# Mutational analysis of a nanobody designed against acetyl-CoA synthetase

Target, bacterial acetyl-CoA synthetase: MPDAEIKGVLVQEMITGGKEIILGMSRDPQFGPLLMFGLGGIYIEILKDVSFRIAPIGLNEAEEMIQEIRSFPLLKGARGERPVDINTVVDNILRLSQLVTDFPEIIEMDINPLIVFPEGGGTIALDARMTIL

Starting nanobody, numbered sequentially: DVQLQASGGGSVQAGGSLRLSCVASQNLTQFAIMGWYRQVPGSQRERVALIFREKISYAGSVEGRFTISRDNAKNSIYLQMNNLKPEDSAVYYCRAHGWRIYWGQGTQVTVSS

Predicted starting complex, target first:
Amino acid sequence: MPDAEIKGVLVQEMITGGKEIILGMSRDPQFGPLLMFGLGGIYIEILKDVSFRIAPIGLNEAEEMIQEIRSFPLLKGARGERPVDINTVVDNILRLSQLVTDFPEIIEMDINPLIVFPEGGGTIALDARMTIL
Amino acid sequence: DVQLQASGGGSVQAGGSLRLSCVASQNLTQFAIMGWYRQVPGSQRERVALIFREKISYAGSVEGRFTISRDNAKNSIYLQMNNLKPEDSAVYYCRAHGWRIYWGQGTQVTVSS
């Protein structure tokens, strides 16, 4: 805890130019790991603009999950902006899917915020939380 | 905040039918898995029926008699209960699972023989 604030400040200065997204998982007793995807800020907090899948998922489902949110045009670079690195977001979703499938003791998890940069720039997780049973 | 309002309970003779409704205070698209649980006094809540997209899961004891449906336009899910038996008597609860699990208030179903 004592050093997190210093590292947080440095990371924030490095991340200008990306967009905030959120990945999450909440395990359902009947259906298993419920994955969640959305944009951060008002999109998830107020508009509840999220999409869901049950892990494990493949490439097609990860791509569909991203495209289903109403705010998806913002990730494509609306109004002349460059698209974000959607391919790395897909990879992050697939890795989360595999992680929660391999480790059933994880009952809740979120990566919030996850910053995605313009195409080719990848992602950086600024905070992640996990509840293990 | 999320509120789930269950209704449609009541008393009915064995062999009868009831239709439960659950109306959400917010758009259902923020919820993934929705459905119904029931509880008899002194017991744990048990799954009755859950729906997620095209996937539906029924408890074995109700399969073939109960039908769950979801109407996003009306922010509602329904449970059509046919050929009711005394053992179906319970408090029925609506459940939604999105970012978290949310429960509605129960509605009593009483089936007399």
């Amino acid at each position: 805890m004592p050093d997190a604030e210093i590292k947080g400040v440095l990371v924030q200065e490095m991340i200008t130019g990306g967009k905030e997204i959120i990945l999450g998982m909440s395990r359902d007793p009947q259906f298993g790991p419920l994955l969640m995807f959305g944009l951060g800020g008002i999109y998830i907090e107020i508009l509840k603009d999220v999409s869901f899948r049950i892990a494990p998922i493949g490439l097609n489902e990860a791509e569909e999950m991203i495209q289903e949110i109403r705010s998806f045009p913002l990730l494509k670079g609306a109004r002349g902006e460059r698209p974000v690195d959607i391919n790395t977001v897909v990879d992050n979703i697939l890795r989360l899917s595999q992680l929660v499938t391999d480790f059933p003791e994880i009952i809740e998890m979120d990566i919030n915020p996850l910053i995605v940069f313009p195409e080719g720039g990848g992602t950086i997780a600024l905070d992640a939380r996990m509840t293990i049973l | 905040d999320v509120q789930l309002q269950a209704s449609g309970g009541g008393s009915v003779q064995a062999g009868g039918s009831l239709r439960l409704s659950c109306v959400a205070s917010q758009n259902l698209t923020q919820f993934a898995i929705m459905g119904w649980y029931r509880q008899v006094p002194g017991s744990q809540r048990e799954r009755v029926a859950l729906i997620f997209r095209e996937k539906i899961s029924y408890a074995g004891s109700v399969e073939g008699r109960f039908t769950i449906s979801r109407d996003n336009a009306k922010n509602s899910i329904y449970l059509q209960m046919n050929n009711l038996k005394p053992e179906d008597s319970a408090v029925y609860y609506c459940r939604a699972h999105g970012w978290r699990i949310y429960w509605g208030q129960g509605t009593q179903v009483t089936v007399s023989s």

All structures and binding effects described here are computed, and would have to be confirmed by experiment.

## 1. His97 to Lys

Here the mutation of binder His97 to Lys is examined, and predicted binding is enhanced. In CDR3, the histidine hydrogen-bonds to target Ser26 and Asp28 and rests against target Leu34. The lysine instead forms a salt bridge with Asp28, while binder Arg95 loses its own bridge to that residue. A reliably charged amine may suit this carboxylate better than a mostly neutral imidazole does. Lys97 is carried forward.

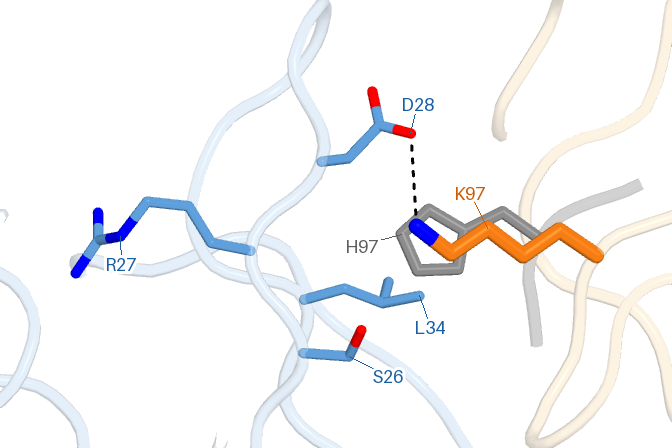
His97 to Lys, with the old side chain in gray, the new one in orange, and target Ser26, Arg27, Asp28 and Leu34 in blue. Dashes in these pictures mark polar contacts in a single prediction; the text goes by what most predictions agree on, which may be fewer bonds.

## 2. Lys55 to Leu and Gly98 to Leu

Grafting Lys55 to Leu and Gly98 to Leu onto the best design so far greatly loosens its predicted grip on the target. Beforehand, Lys55 in CDR2 lies against target Phe31, and Gly98 in CDR3 grazes target Phe52. The variant cannot be placed reliably on the target. CDR3 may need the small size or backbone freedom of glycine, but the two effects cannot be separated. Neither mutation is kept.

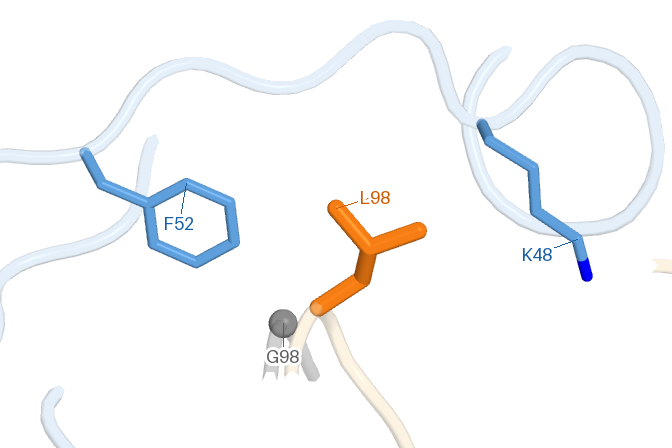
Gly98 to Leu, with target Lys48 and Phe52.

## 3. Phe52 to Tyr and Ser57 to Asp

Scoring binder Phe52 to Tyr together with Ser57 to Asp suggests better binding. In CDR2, the phenylalanine contacts target Leu34, Phe52, Arg53 and Ile54. The tyrosine sits against target Phe31 and Ile54 and hydrogen-bonds to the Ile54 backbone. Asp57 touches target Gln30 and Phe31 but lacks the serine's hydrogen bond to Gln30.

Binder Arg47 also loses its hydrogen bond to target Gln30, and binder Arg53 its salt bridge with target Glu68. The new backbone bond may outweigh these losses, although neither mutation is tested alone. Both are carried forward.

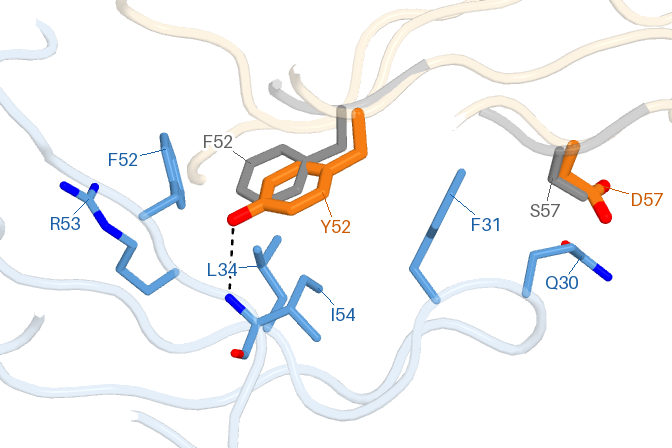
Binder Phe52 to Tyr and Ser57 to Asp, with target Gln30, Phe31, Leu34, Phe52, Arg53 and Ile54.

## 4. Asp57 to Val

Predicted binding under Asp57 to Val is impaired. Both side chains contact target Gln30 and Phe31. Binder Arg47 regains its hydrogen bond to target Gln30 and binder Arg100 no longer lies near the like charge of target Lys48, but binder Lys55 loses contact with target Phe31. These mixed changes offer no clear explanation, though position 57 may prefer a polar residue. Asp57 stays.

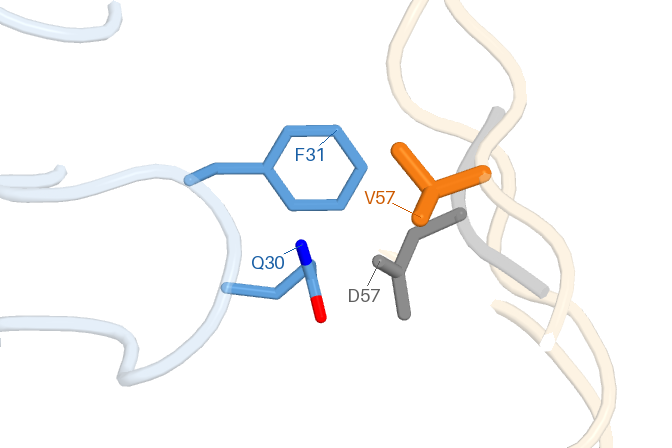
Asp57 to Val, with target Gln30 and Phe31.

## 5. Phe31 to Tyr

In silico, binder Phe31 to Tyr should sharply lower affinity. This CDR1 phenylalanine only brushes target Phe52, yet adding a hydroxyl leaves the model without a dependable binding orientation. So light a contact does not explain the loss, and the ring may instead help to shape the loop. The phenylalanine is retained.

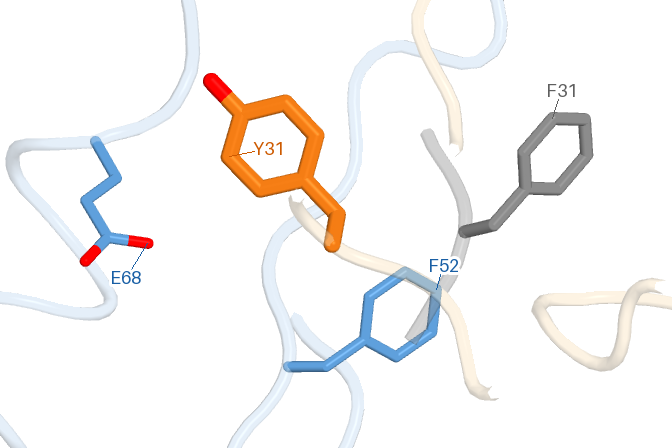
Binder Phe31 to Tyr, with the variant laid onto the earlier design's pose beside target Phe52 and Glu68.

## 6. Gln30 to Ala

For predicted binding, binder Gln30 to Ala is beneficial. Alanine preserves this CDR1 position's contact with target Lys48. Elsewhere, binder Lys97 gains a hydrogen bond to target Ser26 and a contact with target Leu34. The benefit may therefore be indirect, with a smaller side chain letting CDR3 settle more closely. Ala30 is carried forward.

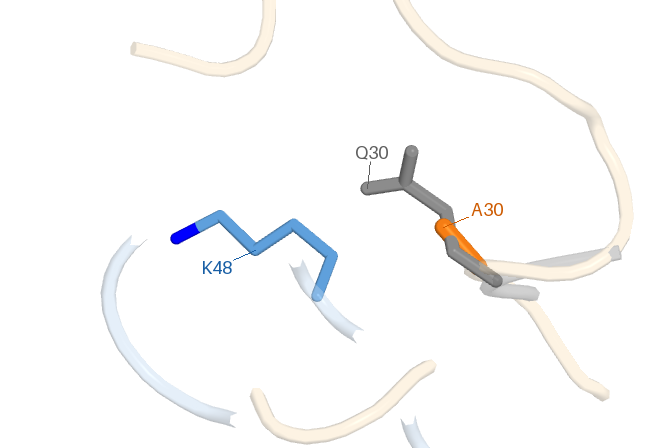
Binder Gln30 to Ala, with target Lys48.

## 7. Tyr102 to Arg

Here Tyr102 to Arg is examined, and modelled binding is diminished. The CDR3 tyrosine only skims target Lys48, whereas arginine puts a positive charge close to it. Binder Lys97 also loses its hydrogen bond to target Ser26 and its contact with target Leu34. Charge repulsion plausibly unsettles the loop. Tyr102 stays.

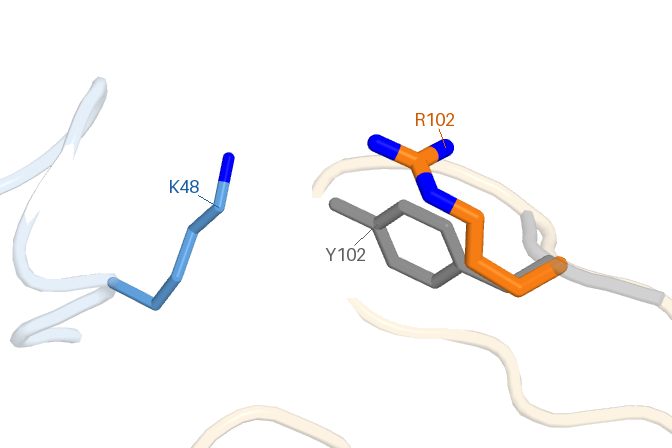
Tyr102 to Arg, with target Lys48.

## 8. Ile33 to Ser

Grafting Ile33 to Ser onto the best design so far severely weakens its predicted hold. The CDR1 isoleucine fits against target Asp28 and Phe31, which the short serine scarcely reaches. The salt bridge with Asp28 passes from binder Lys97 back to Arg95. Isoleucine probably both fills this space and supports the neighboring charge pair, and it is retained.

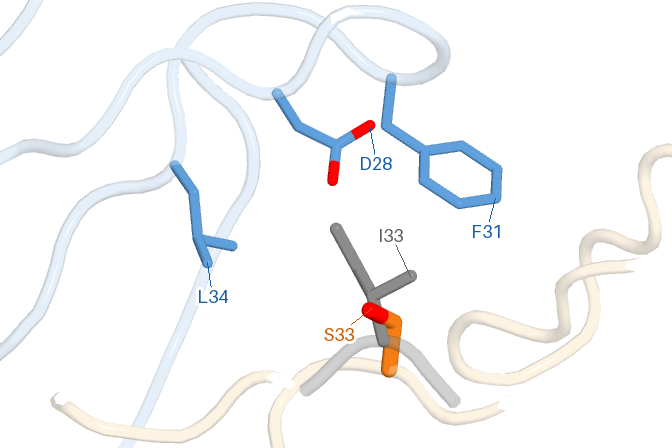
Ile33 to Ser, with target Asp28, Phe31 and Leu34.

## 9. Phe31 to Asn and Lys55 to Arg

Computed binding under binder Phe31 to Asn and Lys55 to Arg is greatly impaired. Asn31 trades a faint contact with target Phe52 for a hydrogen bond to target Glu68. Arg55 lies more fully against target Phe31 than the lysine does and hydrogen-bonds to its backbone.

However, binder Ala32 parts from target Leu34, binder Asp57 parts from target Phe31, and binder Lys97 loses its bond to target Ser26. The new hydrogen bonds apparently fail to compensate, though the share of each mutation is unknown. Neither is kept.

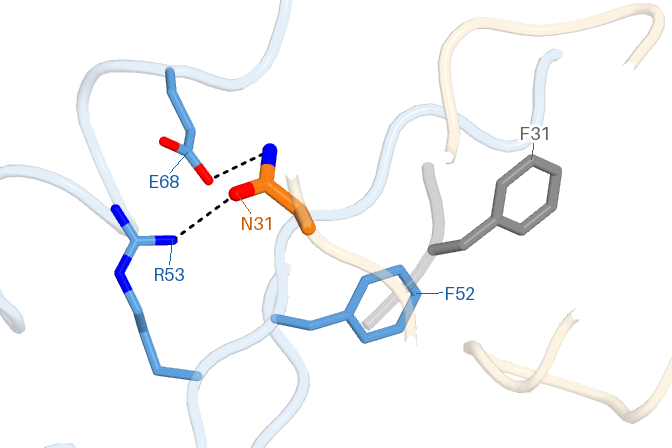
Binder Phe31 to Asn, with the old binder laid onto the new pose beside target Phe52, Arg53 and Glu68.

## 10. Ile33 to Leu

In silico, Ile33 to Leu should lower affinity substantially. Leucine contacts target Asp28 and Phe31 just as isoleucine does, so the contacts leave the result unexplained. Taken with the serine variant, it suggests that this site needs the particular shape of isoleucine as well as hydrophobic bulk. Ile33 stays.

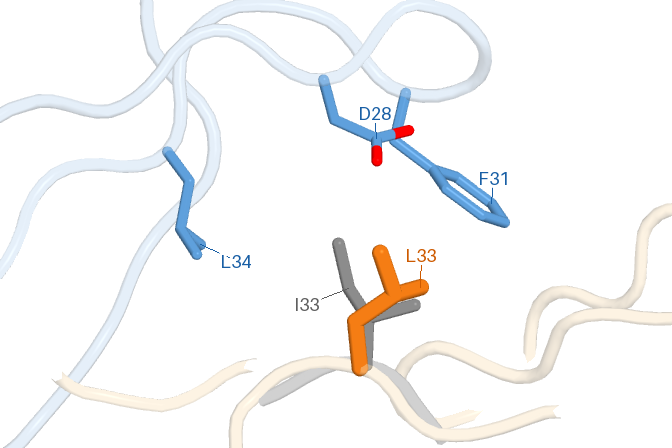
Ile33 to Leu, with target Asp28, Phe31 and Leu34.

## 11. Gln26 to Tyr

For predicted binding, Gln26 to Tyr is essentially inconsequential. The tyrosine keeps this CDR1 position's contact with target Lys48 and adds a hydrogen bond to the backbone of target Ile46. Such a bond may yield little if it merely replaces one to water. The mutation is not adopted.

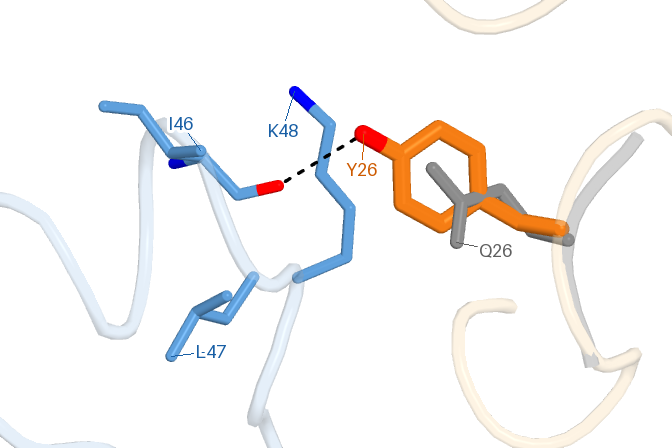
Gln26 to Tyr, with target Ile46, Leu47 and Lys48.

## 12. Ile51 to Leu and Arg53 to Lys

Here binder Ile51 to Leu and Arg53 to Lys are examined, and predicted binding is largely unaffected. In CDR2, either residue at position 51 makes only marginal contact with target Phe31. Lysine at position 53 still holds a positive charge near target Arg53, so the interface chemistry changes little. Neither mutation is carried forward.

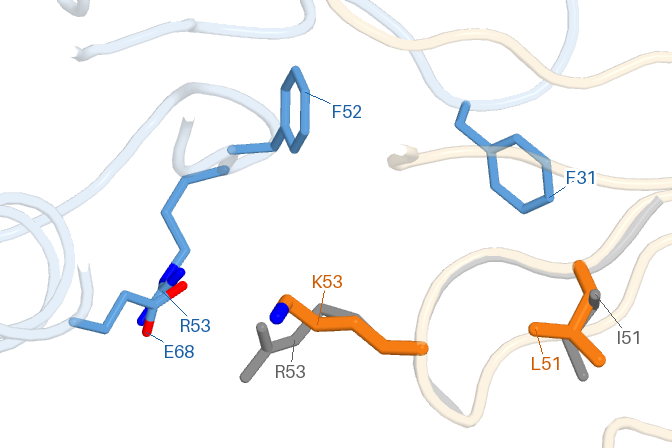
Binder Ile51 to Leu and Arg53 to Lys, with target Phe31, Phe52, Arg53 and Glu68.

## 13. Ala30 to Ile and Tyr52 to Phe

Grafting Ala30 to Ile and Tyr52 to Phe onto the best design so far loosens its modelled grip. Ile30, like alanine, contacts target Lys48. Binder Phe52 keeps the contacts with target Phe31 and Ile54 and adds target Leu34, Phe52 and Arg53, but lacks the hydrogen bond to the Ile54 backbone. Binder Arg53 recovers its salt bridge with target Glu68. The missing hydroxyl, the added bulk at position 30, or both may outweigh these gains. Ala30 and Tyr52 stay.

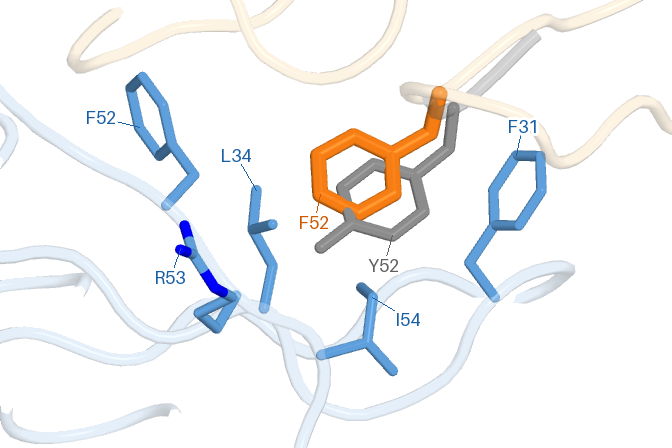
Binder Tyr52 to Phe, with target Phe31, Leu34, Phe52, Arg53 and Ile54.

## 14. Ala32 to Met

Predicted binding under Ala32 to Met is severely impaired. The CDR1 alanine nestles against target Leu34 and Phe52, whereas methionine only grazes the latter. Binder Tyr52 gains contact with target Leu34 and a hydrogen bond to the backbone of target Phe52. However, binder Asp1 loses its salt bridge with target Lys48, Asp57 its contact with target Phe31, and Lys97 its bond to target Ser26. The longer side chain probably does not fit and shifts the interface. Ala32 is retained.

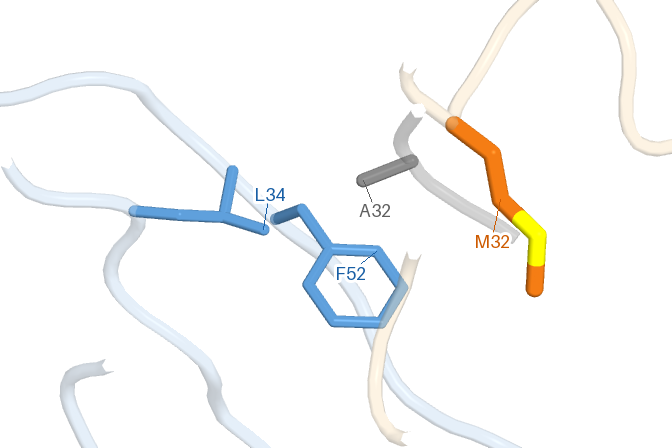
Ala32 to Met, with target Leu34 and Phe52.

## 15. Phe31 to Glu

Scoring binder Phe31 to Glu suggests much poorer binding. Glutamate touches target Phe52 more fully than phenylalanine does but brings a negative charge near target Glu68. Although binder Tyr52 gains contact with target Leu34, binder Ala32 leaves target Leu34 and Phe52, and binder Lys97 loses its bond to target Ser26. Repulsion may contribute, but the tyrosine and asparagine variants also fare badly, which suggests a broader need for a nonpolar ring here. The mutation is discarded.

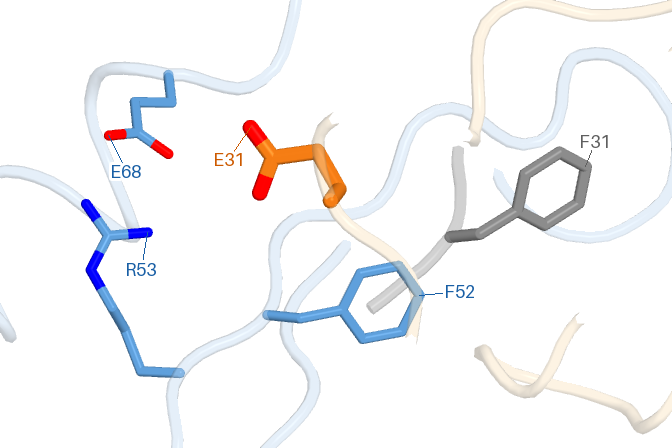
Binder Phe31 to Glu, with the old binder laid onto the new pose beside target Phe52, Arg53 and Glu68.

## Final design and target preferences

The best design overall combines Gln30 to Ala, Phe52 to Tyr, Ser57 to Asp and His97 to Lys. It is predicted to bind far better than the starting nanobody, with a confidently modelled interface.

Final sequence: DVQLQASGGGSVQAGGSLRLSCVASQNLTAFAIMGWYRQVPGSQRERVALIYREKIDYAGSVEGRFTISRDNAKNSIYLQMNNLKPEDSAVYYCRAKGWRIYWGQGTQVTVSS

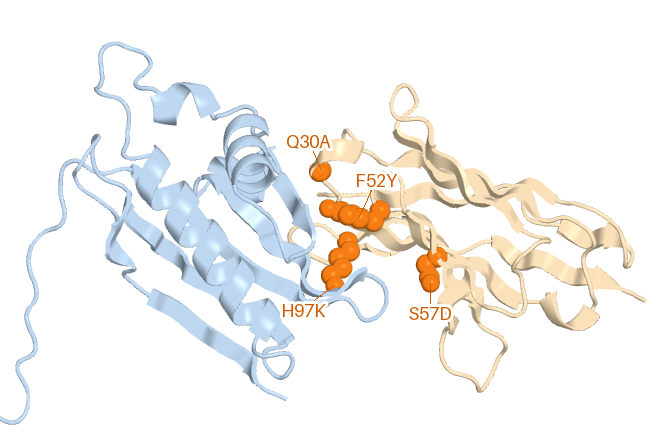
The final complex, with the target in pale blue, the binder in pale orange, and side chains that differ from the start as orange spheres.

The predictions favor a binder that combines closely fitted nonpolar contacts with well-placed polar ones. In CDR3, they favor lysine at position 97, paired with target Asp28 and Ser26. Binder Trp99 covers target Ile22, Met36, Ile44 and Val50, although its importance is untested, as is that of the contacts made by binder Asp1, Arg47 and Leu50.

In CDR2, the favored combination is Tyr52, whose hydroxyl can reach the backbone of target Ile54, with polar Asp57 beside target Gln30 and Phe31. In CDR1, the models prefer small residues at positions 30 and 32, phenylalanine at 31, and isoleucine at 33 against target Asp28 and Phe31.

The predictions disfavor bulk at binder position 32, a smaller or differently branched residue at 33, added polarity at 31, valine at 57, and positive charge at 102 near target Lys48. They also discourage adding hydrogen bonds at the expense of the existing fit around target Ser26 and Leu34.